# Mutating a nanobody against SecB

The target is the protein-export chaperone SecB from Dysosmobacter.

Target sequence: MNMENNCILKLNHLLFDEITFNRVNFKSKNDLQVEFGFAFNKRENGEFVSSIRIIGTKKDEYNFVVRASGYFQISEAVEDSDILIQQNAIAIVFPYIRSQISLLTAQPEVDPVILPPMNIAQMVKESIENQHKTESSTTN

Starting nanobody, numbered sequentially along the chain: QVQLVESGGGLVRTGGSLRLSCAASGSDLSSSYWKWYRQAPGLQREWIATIWPNGYTNYASSVEGRFTGSRENEETVYLYLNNLEPEDTAVYYCEVIVVRVFEDYWGQGTQVTVSS

Here is the predicted structure of the unmutated complex.
């Protein structure tokens, strides 16, 4: 983690809002399907919340959901770099999600899941663009 | 943005059955999962079922064996209520959780009334 990036963002709290694992049957040979969602909610006085939600589905074996939120404080002059701040905040929260999924799947009769390194910046960028496109389509 | 409409509620006698439906429109729901809740007057909202993307459904113990949830398609889910009792009288709500856009949507609810 770059010290310069940490000076701009201070993580005050990290919470797991939801951790759910539901086993439906014995081990299967189906692939695990995962989807991520990201959220960024501005608050007052340079505070904001960045959240990650992941759903995992392994057909005929299990489902899981993990949701985590990081509560951040940022110094002033932030508005012009919102995308970069969102990317950095999610990058701080993401390792906690990865660790929690590893723990959830470190049990008997489950193949362990370790999420690979991912391009967080690109994933956040795509998430924001998809939300923007959806809103434009609705308004016609 | 997603709009949810519950329907299928009504008045039914004890031992009767109803099918509730929840239909969504307005967004891509491919990564969504759904929950059913109910709220009787003066009580807290009670979770009753979760319908996962692969069609598997979890139930609260209070309704297991009597209620069945199913997913018709990406935009519609059902809740079959069987062997209804007066204690099942409540407003029934559905929620859709759309993971990819990090949005949770609720319907306005549908009333179920079970008479003696």
């Amino acid at each position: 983690m770059n010290m310069e990036n940490n000076c701009i963002l201070k993580l005050n709290h990290l919470l797991f809002d939801e951790i759910t694992f539901n086993r439906v049957n014995f081990k299967s040979k189906n692939d695990l399907q995962v989807e991520f969602g990201f959220a960024f909610n501005k608050r007052e006085n340079g505070e904001f919340v960045s959240s990650i939600r992941i759903i995992g589905t392994k057909k005929d074996e299990y489902n899981f959901v993990v949701r985590a939120s990081g509560y951040f404080q940022i110094s002033e002059a932030v508005e012009d770099s919102d995308i970069l701040i969102q990317q950095n905040a999610i990058a701080i929260v993401f390792p906690y999600i990865r660790s929690q999924i590893s723990l959830l799947t470190a049990q008997p009769e489950v193949d362990p899941v370790i999420l690979p390194p991912m391009n967080i910046a690109q994933m956040v960028k795509e998430s924001i663009e998809n939300q923007h496109k959806t809103e434009s389509s609705t308004t016609n | 943005q997603v709009q949810l409409v519950e329907s299928g509620g009504g008045l039914v006698r004890t031992g009767g059955s109803l099918r509730l439906s929840c239909a969504a429109s307005g967004s891509d729901l491919s990564s969504s999962y759904w929950k059913w809740y109910r709220q009787a007057p003066g009580l807290q909202r009670e979770w009753i079922a979760t319908i996962w993307p692969n069609g598997y459904t979890n139930y609260a113990s209070s309704v297991e064996g009597r209620f069945t949830g199913s997913r018709e398609n990406e935009e519609t889910v059902y809740l079959y209520l069987n062997n209804l009792e007066p204690e099942d009288t409540a407003v029934y709500y559905c929620e859709v959780i759309v993971v990819r856009v990090f949005e949770d949507y609720w319907g306005q609810g549908t009333q179920v009334t079970v008479s003696s």

All structures and outcomes here are computed predictions, assessed at the binding interface, and none is measured.

## Trial 1: I97->T/R100->V

With I97->T/R100->V, predicted binding suffers badly. In the starting design, our first baseline, CDR3 residue I97 rests against the target's R53, while R100 only grazes target E35, F36, G37 and S127. The variant has no reliable pose, so we cannot read its contacts. Threonine may be too polar for that spot against the arginine, but the loss of R100's charge could also matter.

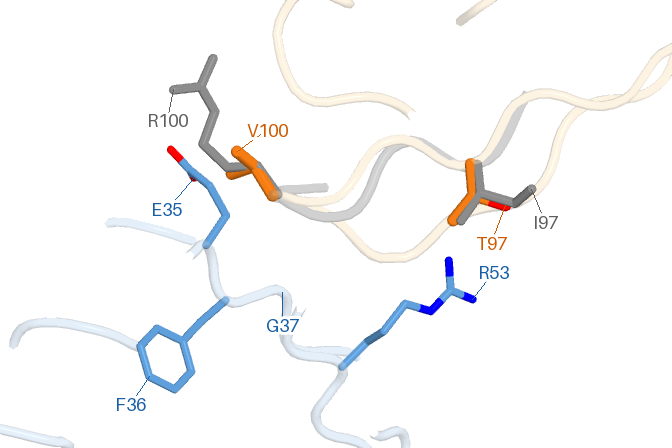
R100->V and I97->T laid onto the baseline pose near target E35, F36, G37 and R53, with old side chains gray, new ones orange and target residues blue. These views use one predicted model apiece and draw its polar contacts as dashes; a bond that most other predictions lack is treated as absent in the text.

## Trial 2: I97->F/D104->Q

If the binder takes on I97->F/D104->Q, its predicted engagement with the target is severely impaired. Both baseline residues meet target R53, I97 by packing and D104 through a salt bridge. No convincing pose remains. Glutamine cannot supply the negative charge, and phenylalanine may crowd the arginine; either could explain it.

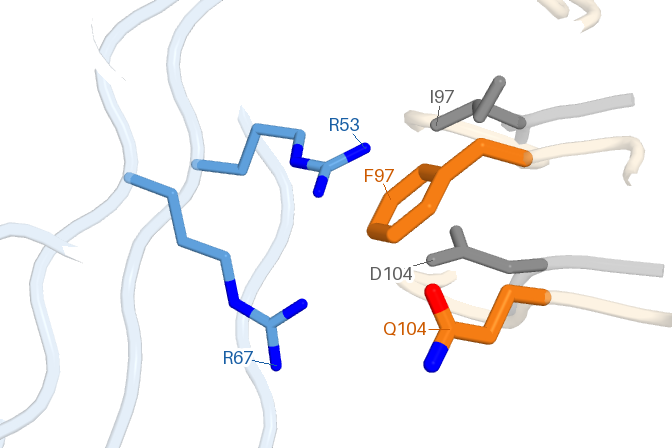
D104->Q and I97->F with target R53 and R67.

## Trial 3: S31->L/F102->Y

The S31->L/F102->Y variant is predicted to bind better, and becomes the baseline. In CDR1, S31 touches only target E35, whereas leucine also reaches Q33 and V34. In CDR3, tyrosine occupies the same site as phenylalanine, against target G37, F38, A39, S51, I52, R53 and R67. The small glycine, alanine and serine there plausibly leave room for a ring. Binder V99 also picks up target I54. Broader packing may explain the gain, though we cannot divide it between the mutations.

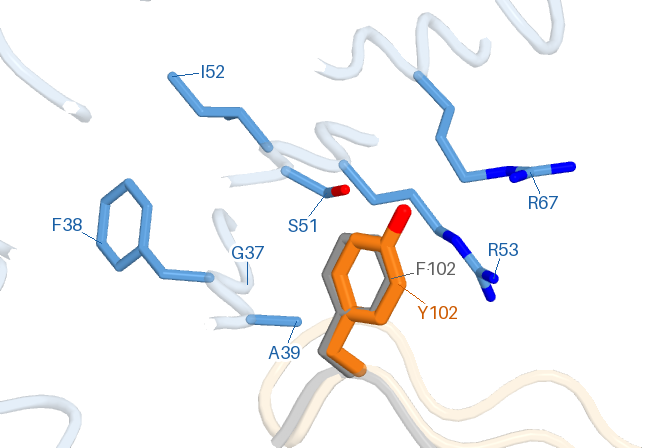
F102->Y with target G37, F38, A39, S51, I52, R53 and R67.

## Trial 4: V101->H/D104->Y

Edited by V101->H/D104->Y, the binder is expected to bind far less strongly. Baseline V101 merely brushes target Q131, while D104 pairs with target R53. The variant cannot be placed with confidence. As in trial 2, the acid is gone, which makes the salt bridge a suspect, though each time another mutation comes along.

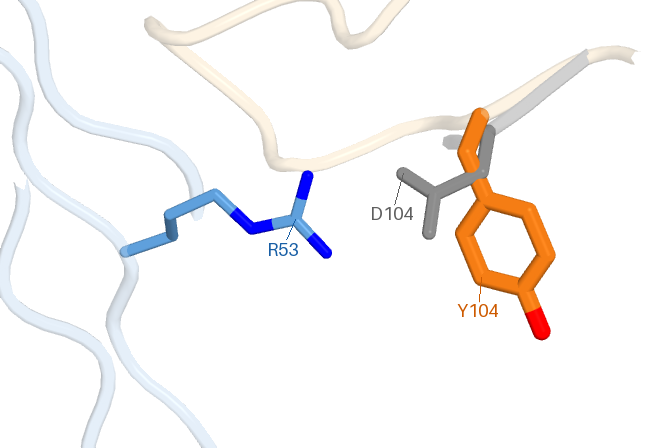
D104->Y laid onto the baseline pose beside target R53.

## Trial 5: W52->Q/V99->E

Put simply, W52->Q/V99->E makes the binder stick far less tightly in the prediction. W52 in CDR2 lies across target T20, N22, N63 and V65, and V99 in CDR3 sits against target E35, F36, R53, I54 and I55. With no dependable new pose, I can only infer the cause. Glutamine gives up a broad ring, and glutamate brings a charge to a partly hydrophobic patch beside another acid.

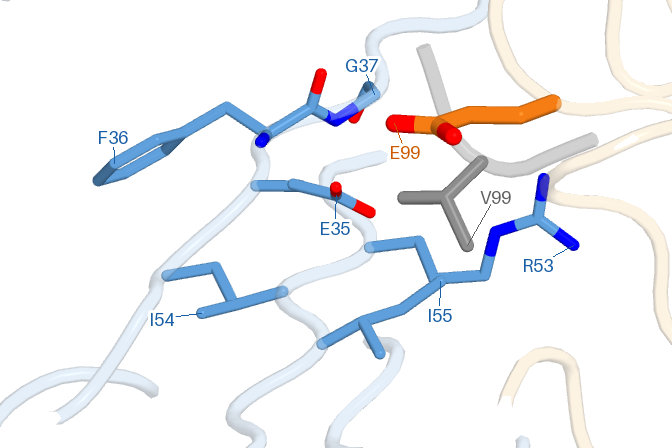
V99->E with target E35, F36, G37, R53, I54 and I55.

## Trial 6: Y56->E/N58->S/V101->L

For Y56->E/N58->S/V101->L, predicted binding improves, and all three mutations join the baseline. In CDR2, Y56 simply leans on target V24. Glutamate keeps that contact and hydrogen-bonds to target N63 and the backbone of D60, despite sitting near D60's own negative charge. S58 hydrogen-bonds to target N22, which N58 hardly reaches in the preceding baseline.

Binder N54 also gains a hydrogen bond to target T57 and packing against K59. L101, like the valine, only skims target Q131, so the new polar contacts of CDR2 seem the likelier source of the gain.

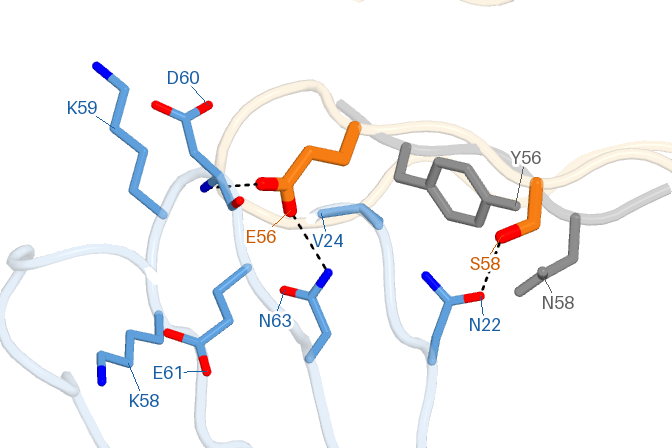
Y56->E and N58->S with target N22, V24, K59, D60 and N63.

## Trial 7: L31->S/E56->Y/S58->N

If the binder takes on L31->S/E56->Y/S58->N, all starting residues, its engagement will likely be impaired, so the baseline stays. S31 adds a hydrogen bond to target E35, and N58 keeps the one to target N22. Y56 packs against target N22 and V24 but lacks glutamate's bonds to D60 and N63.

Binder N54 switches its hydrogen bond from target T57 to N63, and binder V99 loses a backbone-to-backbone bond with target G37. The drop may therefore reflect a shift in how both loops sit.

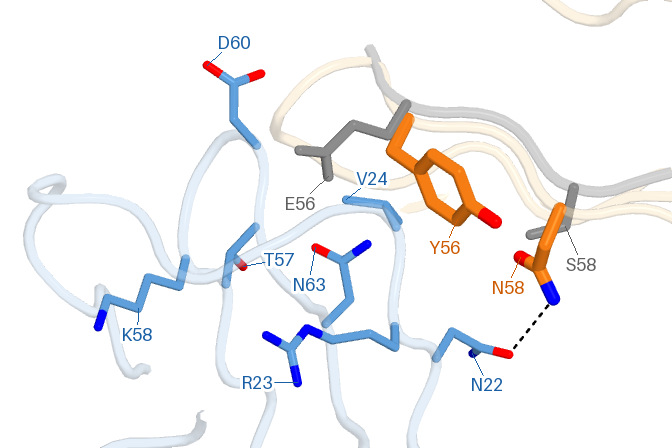
E56->Y and S58->N with target N22, V24, T57, D60 and N63.

## Trial 8: L31->R/Y102->F

The L31->R/Y102->F variant binds worse in the prediction. R31 keeps leucine's contact with target E35 and adds a salt bridge to it, while F102 touches the same residues as tyrosine. Elsewhere, binder K35 pairs with target E18, and binder W52 and P53 gain packing.

However, binder N54 lets go of target T57 and K59, and the backbone bond from binder V99 to target G37 disappears. The new salt bridges apparently do not make up for this, and the baseline keeps L31 and Y102.

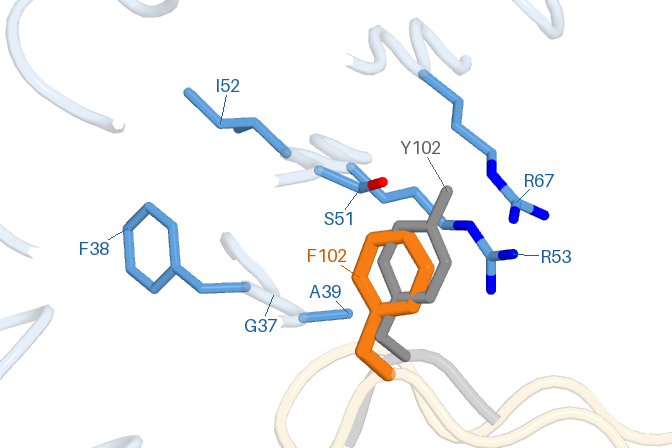
Y102->F with target G37, F38, A39, S51, I52, R53 and R67.

## Trial 9: N54->D/Y102->F

Edited by N54->D/Y102->F, the binder is predicted to bind much less strongly. Baseline N54 hydrogen-bonds to target T57 and rests on K59, while Y102 fills its site by target G37 and R53. The variant has no trustworthy pose. Since F102 allows one in both the starting design and trial 8, suspicion falls on D54. Aspartate loses the amide's hydrogen-bond donor and adds a charge near binder E56 and target D60.

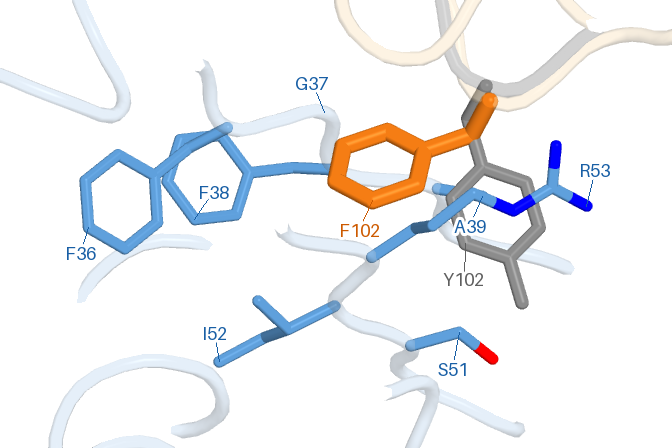
Y102->F laid onto the baseline pose, with target G37, F38, A39, S51, I52 and R53.

## Trial 10: E56->S/R100->N

In short, E56->S/R100->N loosens the binder's predicted grip. Serine keeps the hydrogen bond to target N63 but no longer reaches V24 or the D60 backbone. N100 packs against target E35 much as arginine does. Binder N54 loses its bond to target T57, and binder V99 loses both its G37 backbone bond and its I54 contact. Any relief from repulsion by D60 seems too small to offset these losses, and E56 and R100 stay.

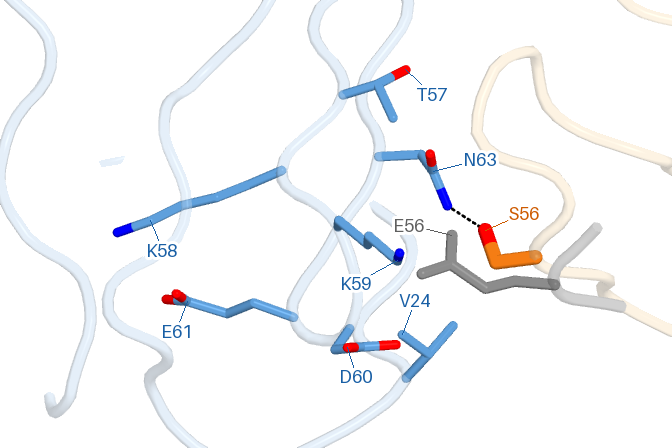
E56->S with target V24, T57, D60 and N63.

## Trial 11: Y33->W/R100->Y/Y102->S

With Y33->W/R100->Y/Y102->S, predicted binding suffers heavily. In the baseline, Y33 in CDR1 covers target I55 and V65, R100 lies against target E35, and Y102 spans the site from target G37 to R67. The mutant finds no credible pose. Serine would leave that site largely empty, although the new rings at binder positions 33 and 100 might also fit poorly.

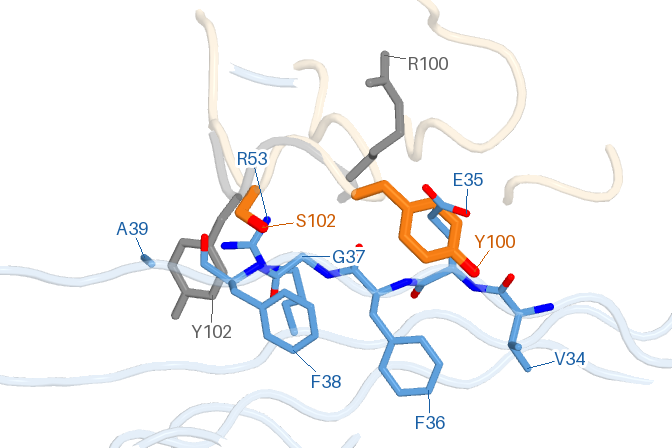
Y102->S and R100->Y laid onto the baseline pose, with target E35, G37, F38, A39 and R53.

## Trial 12: N54->Q/I97->V

If the binder takes on N54->Q/I97->V, its engagement will likely be enhanced, and this becomes the baseline. Glutamine, a methylene longer, trades asparagine's hydrogen bond to target T57 for one to target Q33, while packing on T57 and K59. V97 touches target R53 just as isoleucine does, and binder W52 gains a hydrogen bond to target N22. The longer amide may suit this spot, but the valine could contribute too.

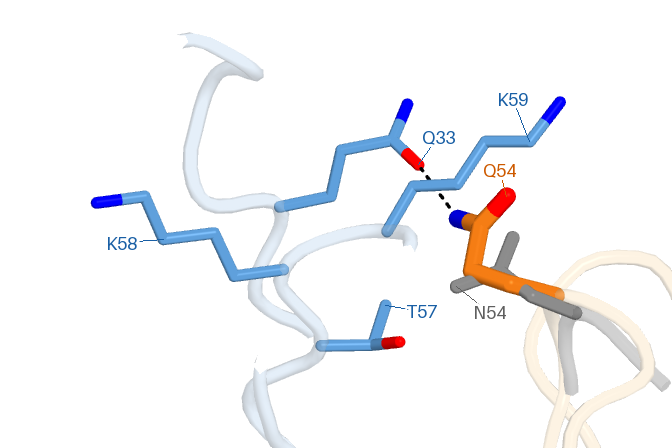
N54->Q with target Q33, T57, K58 and K59.

## Trial 13: W52->L/V99->M/Y102->Q

The W52->L/V99->M/Y102->Q variant is expected to bind far worse. It replaces W52, which hydrogen-bonds to target N22 and covers N63 and V65, together with V99 and Y102, which both pack around target R53. No reliable pose emerges. Leucine and methionine are still hydrophobic, so shape may matter at those positions, but losing the ring at 102 could be enough by itself.

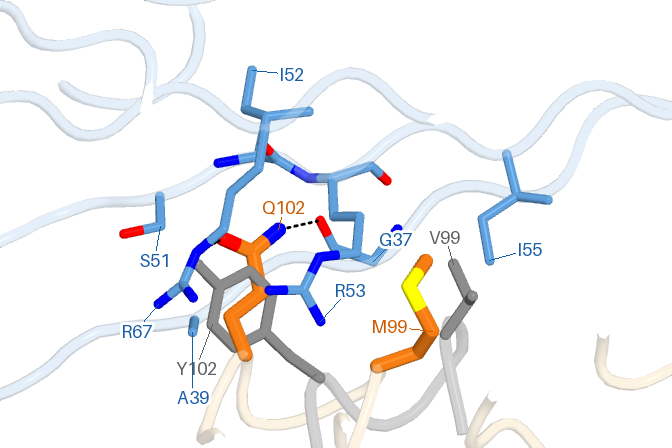
Y102->Q and V99->M with target G37, A39, S51, I52, R53, I55 and R67.

## Trial 14: Q54->N/Y102->G

Edited by Q54->N/Y102->G, the binder is predicted to bind far less strongly, with no well-defined pose. Baseline Q54 bonds to target Q33, and Y102 packs broadly around target G37, A39 and R53. Because earlier baselines dock with N54, glycine is the likelier cause: it removes the ring altogether and may make CDR3 floppier.

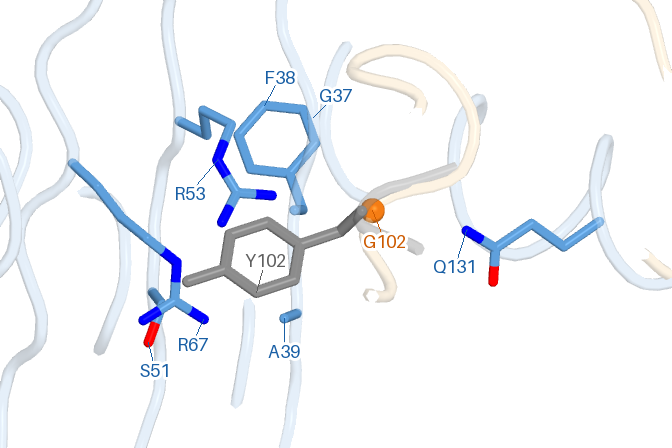
Y102->G with target G37, F38, A39, S51, R53 and R67.

## Trial 15: P53->V/S58->L

Put simply, P53->V/S58->L greatly weakens the predicted hold. In the baseline, binder P53 rests on target I55 and binder S58 hydrogen-bonds to target N22. The variant's placement is too uncertain to interpret. Valine may release a turn that proline holds in CDR2, and leucine's side chain cannot make the hydrogen bond that serine and asparagine can.

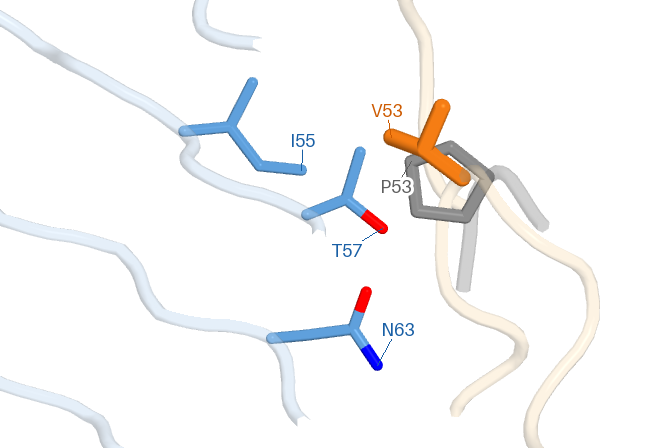
P53->V laid onto the baseline pose, with target I55, T57 and N63.

## The final design

The best design comes from trial 12 and carries S31->L/N54->Q/Y56->E/N58->S/I97->V/V101->L/F102->Y. It is predicted to bind far better than the starting nanobody, with a confidently modelled interface.

Final sequence: QVQLVESGGGLVRTGGSLRLSCAASGSDLSLSYWKWYRQAPGLQREWIATIWPQGETSYASSVEGRFTGSRENEETVYLYLNNLEPEDTAVYYCEVVVVRLYEDYWGQGTQVTVSS

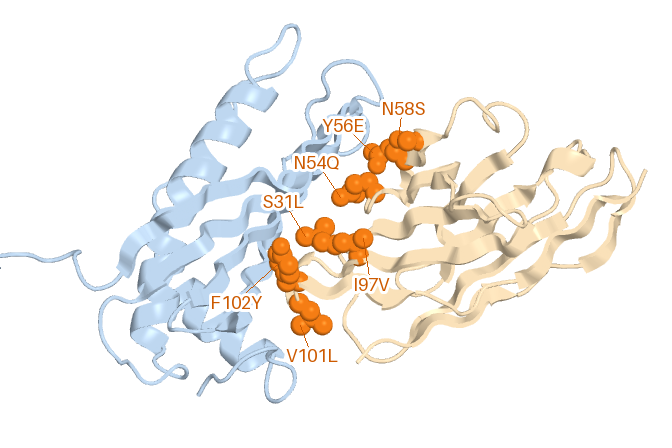
The final complex, with the target pale blue, the binder pale orange and side chains that differ from the start as orange spheres.

## What SecB wants from a binder

The predictions favor a CDR3 fitted around target R53 and the neighboring strands. That means an aromatic ring at binder position 102, with tyrosine in the best designs, compact hydrophobic residues at 97 and 99, and an acid at 104. Binder V99 also bonds to the backbone of target G37, and binder R100 forms a salt bridge with target E35 in the final model.

Binder Y33, W52 and P53 cover the hydrophobic patch at target I55 and V65, while L31 lies against target E35. Toward the target's K59–D60 loop and N22, the favored binder side chains are polar: a neutral amide at 54, glutamate at 56 and a small hydrogen-bonding residue at 58.

The predictions argue against removing the rings at binder positions 52 and 102, neutralizing 104, or putting an acid at 54 or 99. Every trial combines mutations, so each of these preferences is an inference.